# Side chains at the interface of a nanobody and a Campylobacter MmcQ/YjbR protein

The target was an MmcQ/YjbR family DNA-binding protein from Campylobacter.

Target sequence: MMPVRKRVFSYIEEKFGSQGERIFDKHPEFAVFRHAKNRKWFAVFMRVDGGKLGLKSAHELEILNLKCKPDLAAILRDGDQILPAYHMNKKHWISVNLSSKIAPGQVEDLIDLSFELTR

Starting nanobody, numbered sequentially rather than by an antibody scheme: QVQLVESGGGMVQPGGSLRLSCAASGFTFSSYYMSWVRRAPGKGPEWVSYILRHLGIQLYADSVKGRFTISRDNAKNTLYLQMNSLKPEDTALYYCARSDLAYGEPDYWGQGTQVTVSS

Computed backbone of the complex, before any changes:
Amino acid sequence: MMPVRKRVFSYIEEKFGSQGERIFDKHPEFAVFRHAKNRKWFAVFMRVDGGKLGLKSAHELEILNLKCKPDLAAILRDGDQILPAYHMNKKHWISVNLSSKIAPGQVEDLIDLSFELTR
Amino acid sequence: QVQLVESGGGMVQPGGSLRLSCAASGFTFSSYYMSWVRRAPGKGPEWVSYILRHLGIQLYADSVKGRFTISRDNAKNTLYLQMNSLKPEDTALYYCARSDLAYGEPDYWGQGTQVTVSS
Repeated sequence: MMPVRKRVFSYIEEKFGSQGERIFDKHPEFAVFRHAKNRKWFAVFMRVDGGKLGLKSAHELEILNLKCKPDLAAILRDGDQILPAYHMNKKHWISVNLSSKIAPGQVEDLIDLSFELTR
Repeated sequence: QVQLVESGGGMVQPGGSLRLSCAASGFTFSSYYMSWVRRAPGKGPEWVSYILRHLGIQLYADSVKGRFTISRDNAKNTLYLQMNSLKPEDTALYYCARSDLAYGEPDYWGQGTQVTVSS
């Protein structure tokens, strides 16, 4: 079974032609996905301690930061699968907890929404 | 061959209800975003409602919020619009539409089903 990170990266690469860019020297595992034309960020992969995400766990989680309309983001945040954005503007971004039980199709929908918002 | 076939329209008095259905065939229904678009006499198309592929999130035009409910059954390849508290200004030809882009233009429309709200 493919790791969730690899499935997500493959989805973005195959659908949008965007390769994960490793631009964080202190965090080589982080990856940024940009539009080819305008270079705007539409997805940011991170590994973050659960405590920094407001969760009870001390172990490291994989998240995908995605842009989201503020009113939709307010509806989506559930404190488990969809969290307030880590390190990004919390009004316009969400953190998708890839280590949760969130369904692959739900992650894909959210990626597609972020891509269109940043076009 | 892609087909979208709307049904369930008719004449109804103000305050009444109708349920529209859209039977989809010739494509993988669950892979597409679906919407309802309406065209009132002498007016251009107006977006009514939009539903994501996998998330249970529905979006509505302000004019129909609280009165209309969009839903989909991916197992039956069917899109629905429950219309309650109908008003004369809801009179229009209602189209089922699909898109492979989150906020993108539809690539296929059905033939439409007429809804007429009058005394």

None of these binders was made or assayed, so all structures and effects on binding are predictions.

## Positions across the binder's loops

The first design carried L55S in the binder's CDR2 and was predicted to bind more weakly than the starting nanobody. Serine replaced a branched hydrocarbon side chain with a small polar one, which may have removed useful hydrophobic surface. Neither molecule could be placed reliably on the target, however, so no particular contact explained the result.

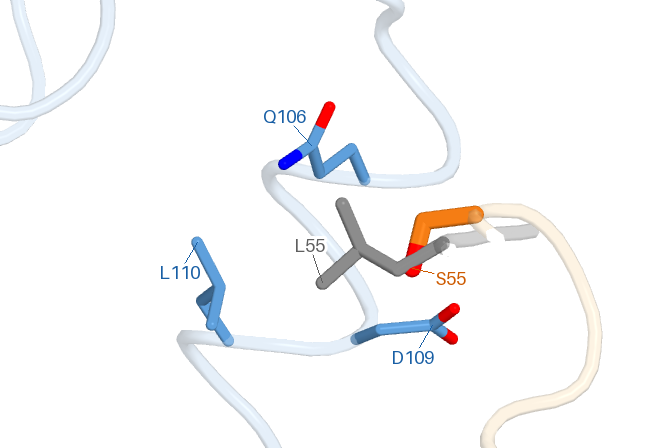
The L55S edit beside target Q106, D109 and L110, with the old side chain in gray, the new one in orange and the target's residues in blue. These views use one predicted model apiece and draw its polar contacts as dashes; a bond that most other predictions lack is treated as absent in the text.

With A102N in CDR3, predicted affinity also fell below that of the start. The edit exchanged a methyl group for a larger amide, which is costly to bury without hydrogen-bonding partners. The binding geometry remained too uncertain to show whether that cost applied here.

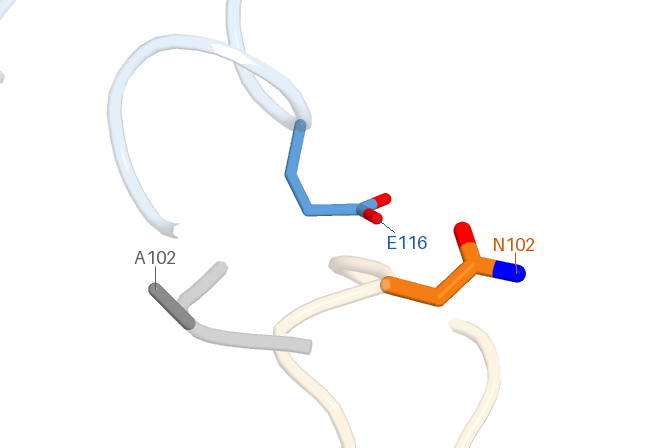
The A102N edit near target E116, with the old binder laid onto the new pose.

The CDR2 edit R53N made the starting nanobody less likely to bind, by the model. Asparagine lacks both the reach and the positive charge of arginine. Either loss could have mattered, but there was no dependable complex in which to check.

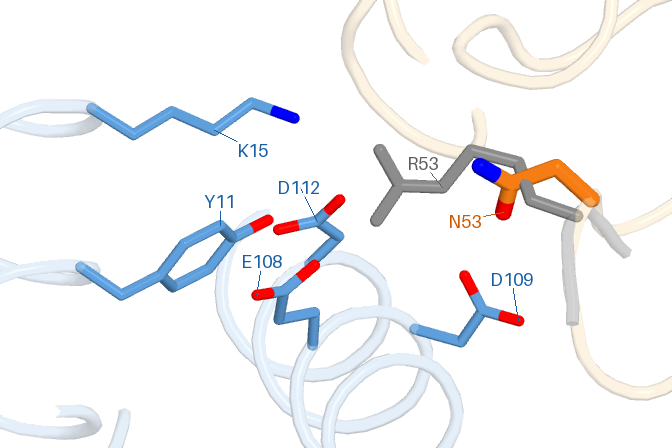
The R53N edit with target Y11, K15, E108, D109 and D112.

In CDR1, Y33R lowered predicted affinity relative to the start. An aromatic ring bearing a hydroxyl gave way to a flexible, positively charged side chain, and the binder's position on the target stayed unresolved.

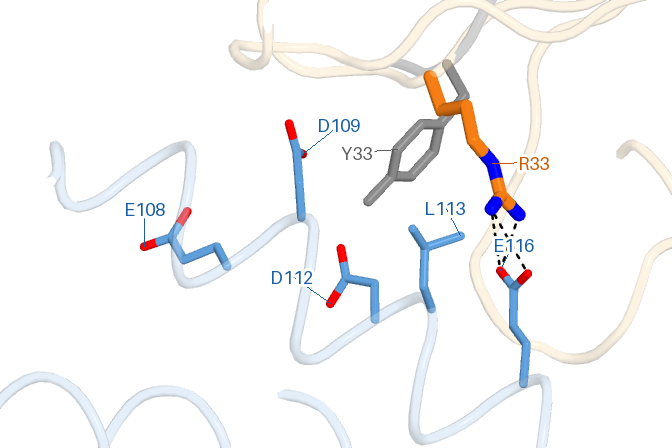
The Y33R edit with target E108, D109, D112, L113 and E116.

Y33K, at the same position, was likewise predicted to weaken binding. It too yielded no trustworthy contacts, although the lysine and arginine results together suggested that a positive charge could not stand in for tyrosine. The starting nanobody remained the best design so far.

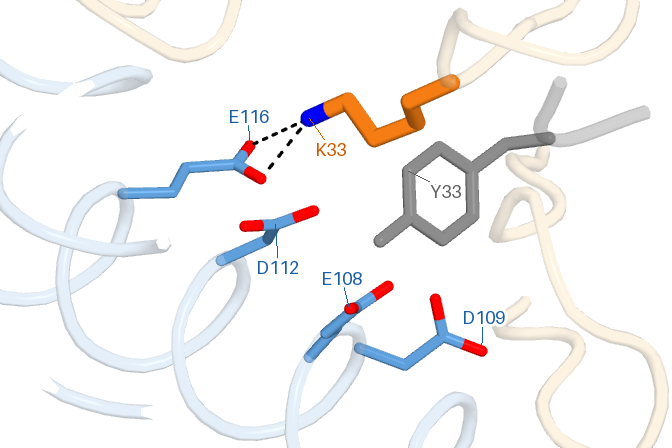
The Y33K edit with target E108, D109, D112 and E116.

## CDR2 positions 52 and 54, and CDR3 position 103

The next design introduced L52F in CDR2, and predicted affinity rose sharply. The nanobody now took up a well-defined position, with F52 lying against D109 and L113 on a target helix. The broad, rigid phenyl ring plausibly fitted this surface better than leucine and helped to seat the neighbouring CDR2 residues. This became the best design so far, and L52F was carried forward.

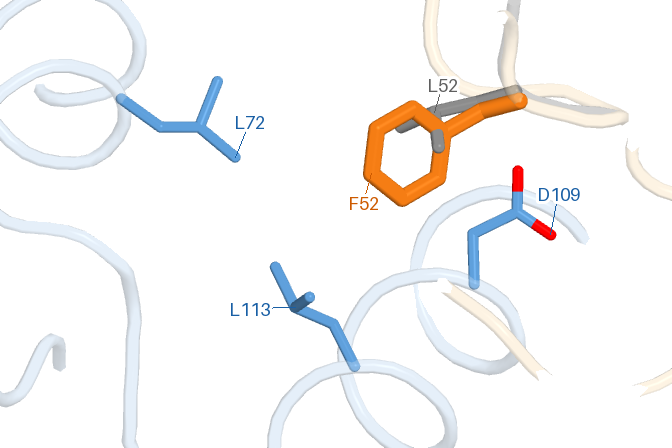
The L52F edit with target L72, D109 and L113.

Adding H54L in CDR2 gave a design predicted to bind far more weakly than the one with L52F alone. Binder H54 had rested against target G105, Q106 and D109, forming hydrogen bonds to D109 through both its backbone and its side chain. With leucine, the complex was no longer well defined. The leucine side chain cannot form hydrogen bonds, and its branched, nonpolar shape probably suited this polar patch poorly.

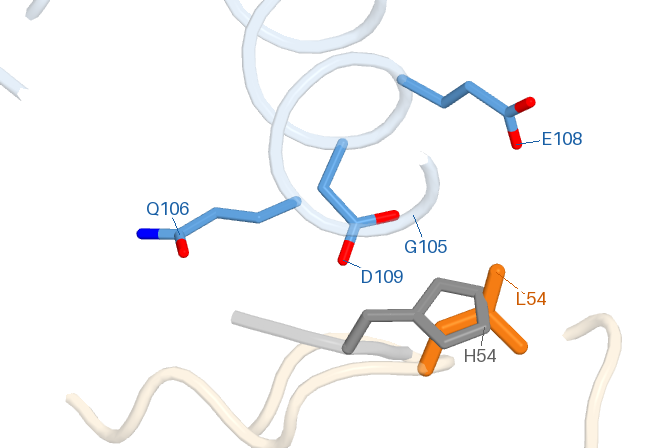
The H54L edit with target G105, Q106, E108 and D109.

F52D caused a large fall in predicted affinity from the best design so far. The ring that had met target D109 and L113 was gone, and the model could not settle on a binding arrangement. Aspartate offered little surface to a leucine and would have brought a negative charge close to target D109, so lost packing and repulsion were both plausible causes.

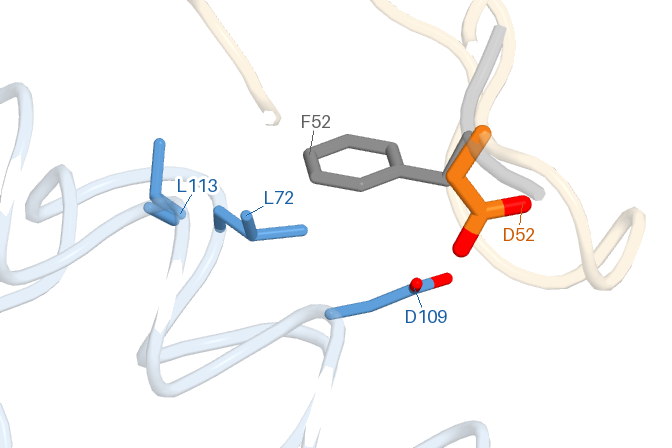
The F52D variant laid onto the earlier design's pose, with target L72, D109 and L113.

By the model, the CDR3 edit Y103K left the nanobody much less likely to bind. Binder Y103 had made only glancing contact with target K69, L113 and E116, yet the lysine variant could not be positioned with any certainty. Such light contacts did not explain so large an effect. Repulsion from target K69 was one possibility, and a role for the tyrosine in shaping CDR3 was another.

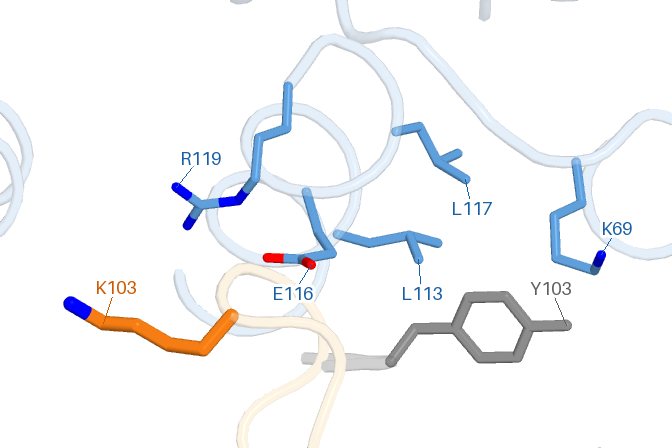
The Y103K variant laid onto the earlier design's pose, with target K69, L113, E116, L117 and R119.

Back in CDR2, F52N was predicted to bind far more weakly than the best design so far. No reliable interface replaced the one in which phenylalanine had touched target D109 and L113. Because asparagine is neutral, charge repulsion could not account for both this result and that of F52D. Loss of the large nonpolar ring was the simpler shared explanation.

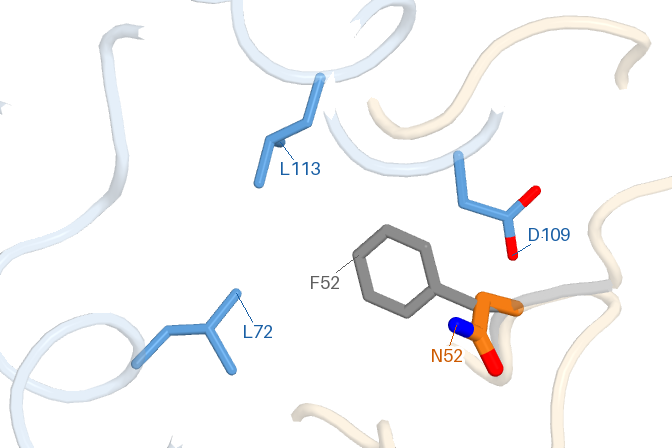
The F52N variant laid onto the earlier design's pose, with target L72, D109 and L113.

Predicted affinity also dropped steeply with F52Y. Tyrosine preserved the ring that had lain against target D109 and L113 and added only a hydroxyl, but the binding mode again became uncertain. The hydroxyl may have lacked room or a suitable partner. Taken with leucine, aspartate and asparagine, this suggested that the position needed both the shape of phenylalanine and its nonpolar tip.

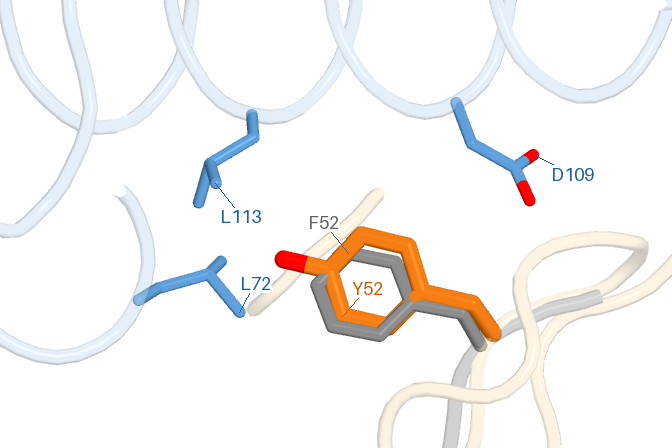
The F52Y edit with target L72, D109 and L113.

## CDR1 and CDR2 around target D109

The design with L55K in CDR2 was much less likely to bind, by the model, than the best design so far. Binder L55 had nestled against target Q106, D109 and L110 while its backbone formed a hydrogen bond to D109. The variant had no clear placement. Although lysine might in principle pair with an aspartate, this result and the earlier L55S pointed to a need for hydrophobic packing beside target L110.

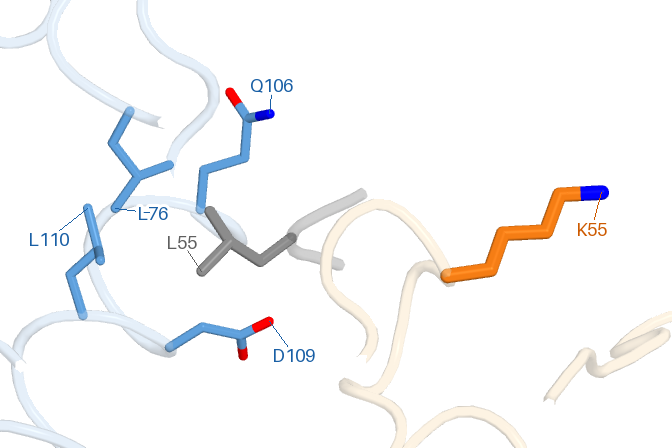
The L55K variant laid onto the earlier design's pose, with target L76, Q106, D109 and L110.

R53Y, in the same loop, greatly reduced predicted affinity. Binder R53 had formed salt bridges with target D109 and D112, as well as a backbone hydrogen bond to D109, despite lying near the positive charge of target K15. Tyrosine could not form salt bridges, and the variant's contacts were unresolved. In keeping with R53N, attraction to the aspartates appeared to outweigh any repulsion from the lysine.

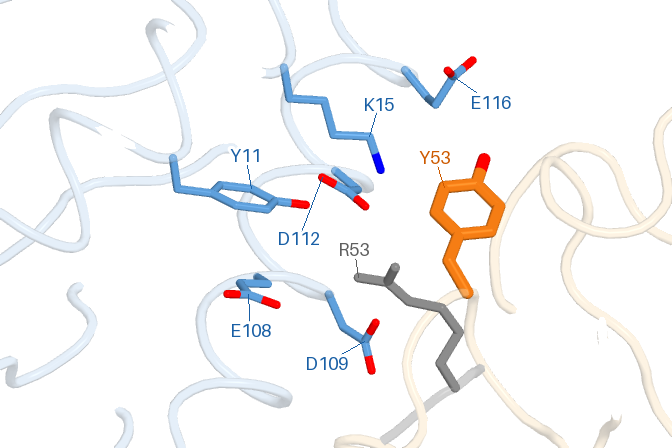
The R53Y edit with target Y11, K15, E108, D109, D112 and E116.

With H54A, predicted affinity fell below that of the best design so far, though less severely than with H54L. The complex remained well defined, and alanine kept the contacts with target G105 and Q106 and the backbone hydrogen bond to D109. It lost histidine's packing against D109 and the side-chain hydrogen bond to that residue, which probably explained the decline. A small side chain seemed easier to accommodate here than a bulky aliphatic one.

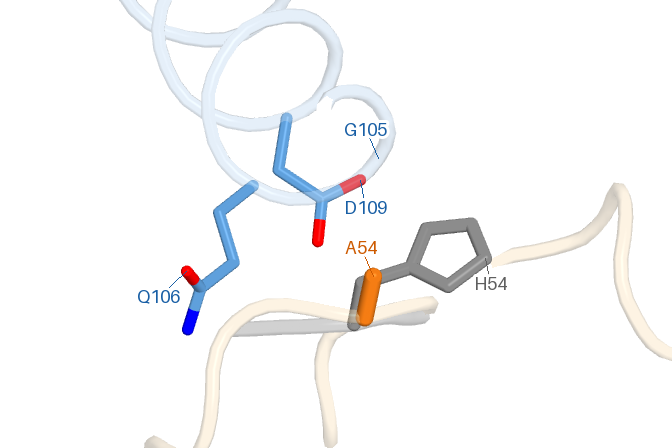
The H54A edit with target G105, Q106 and D109.

The CDR1 edit Y33S led to much weaker predicted binding. Binder Y33 had lain against target D109 and D112 and hydrogen-bonded to both, whereas the serine variant could not be located reliably on the target. Serine retained a hydroxyl but presumably held it too near the backbone to reach the aspartates. As arginine and lysine had also fared worse in the starting nanobody, tyrosine's combination of ring and distant hydroxyl appeared to matter.

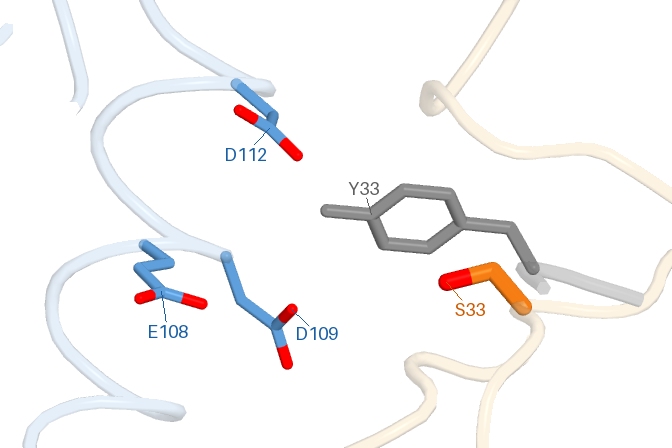
The Y33S edit with target E108, D109 and D112.

## CDR3 beside target D112 and L113

The design that added A102P in CDR3 was predicted to bind more tightly than the one with L52F alone. Proline touched target D112 and L113, just as alanine had, and the differences lay elsewhere. Binder L101 gained contacts with target F16, D112 and F115, while binder F52 lost its contact with target L113. Proline restricts the backbone, so it may have held the loop in a shape that presented L101 to the target's aromatic residues, a constraint that asparagine would not have supplied. The edit was kept.

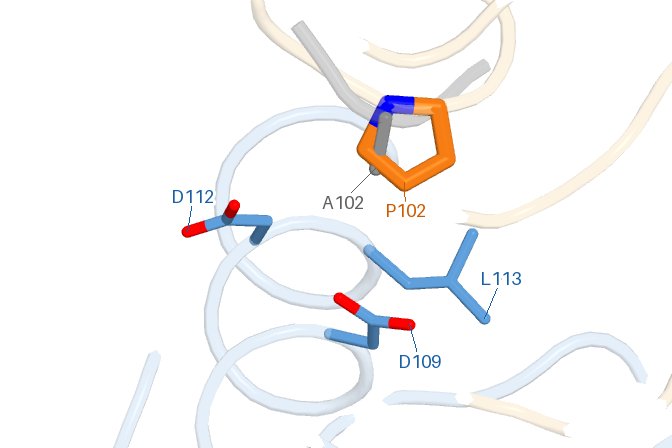
The A102P edit with target D109, D112 and L113.

## The interface as a whole

The best design overall combined L52F and A102P. It had a confidently modelled interface and was predicted to bind far more tightly than the starting nanobody.

Final sequence: QVQLVESGGGMVQPGGSLRLSCAASGFTFSSYYMSWVRRAPGKGPEWVSYIFRHLGIQLYADSVKGRFTISRDNAKNTLYLQMNSLKPEDTALYYCARSDLPYGEPDYWGQGTQVTVSS

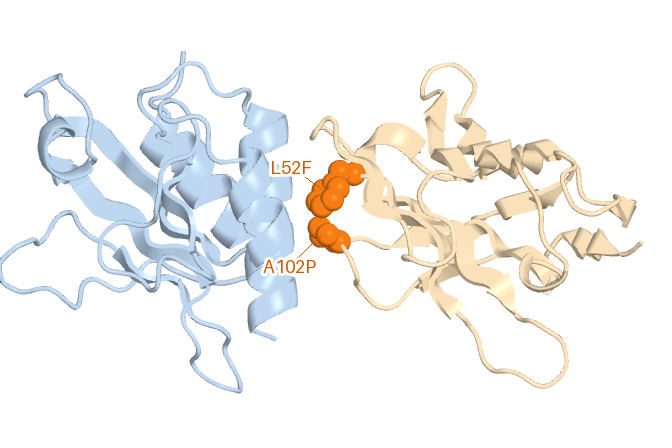
The whole final complex, with the target in pale blue, the binder in pale orange and the side chains changed by L52F and A102P as orange spheres.

The predictions favored a binder that surrounded the helical target residues D109 and D112 with polar partners. These came from a tyrosine at binder position 33, a salt-bridging arginine at 53, and the backbone of positions 53 to 55. In the final complex, binder R53 also formed a hydrogen bond to target Y11. Histidine was preferred at binder position 54, against target G105 and D109, although its side-chain hydrogen bond was not evident in the final complex.

Around this polar centre, the predictions favored closely fitting nonpolar side chains on the binder: phenylalanine at 52, leucine at 55 and proline at 102. Tyrosine was preferred to lysine at 103, where it finally rested against target K69 and L113. Binder L101 met target F16 and F115, binder I57 met target L72 and L76, and binder D100 made a backbone hydrogen bond with target K15, but these positions were never varied.

The changes to avoid, by the model, were leucine or polar side chains at binder position 52, including tyrosine, along with loss of the charge at 53 and aliphatic replacements at 54. Serine at 33 or 55 and asparagine at 102 were also disfavored. Although the target helix was acidic, new positive charges at 33, 55 and 103 all lowered predicted affinity, which suggested that complementary charge was no substitute for a side chain that fitted.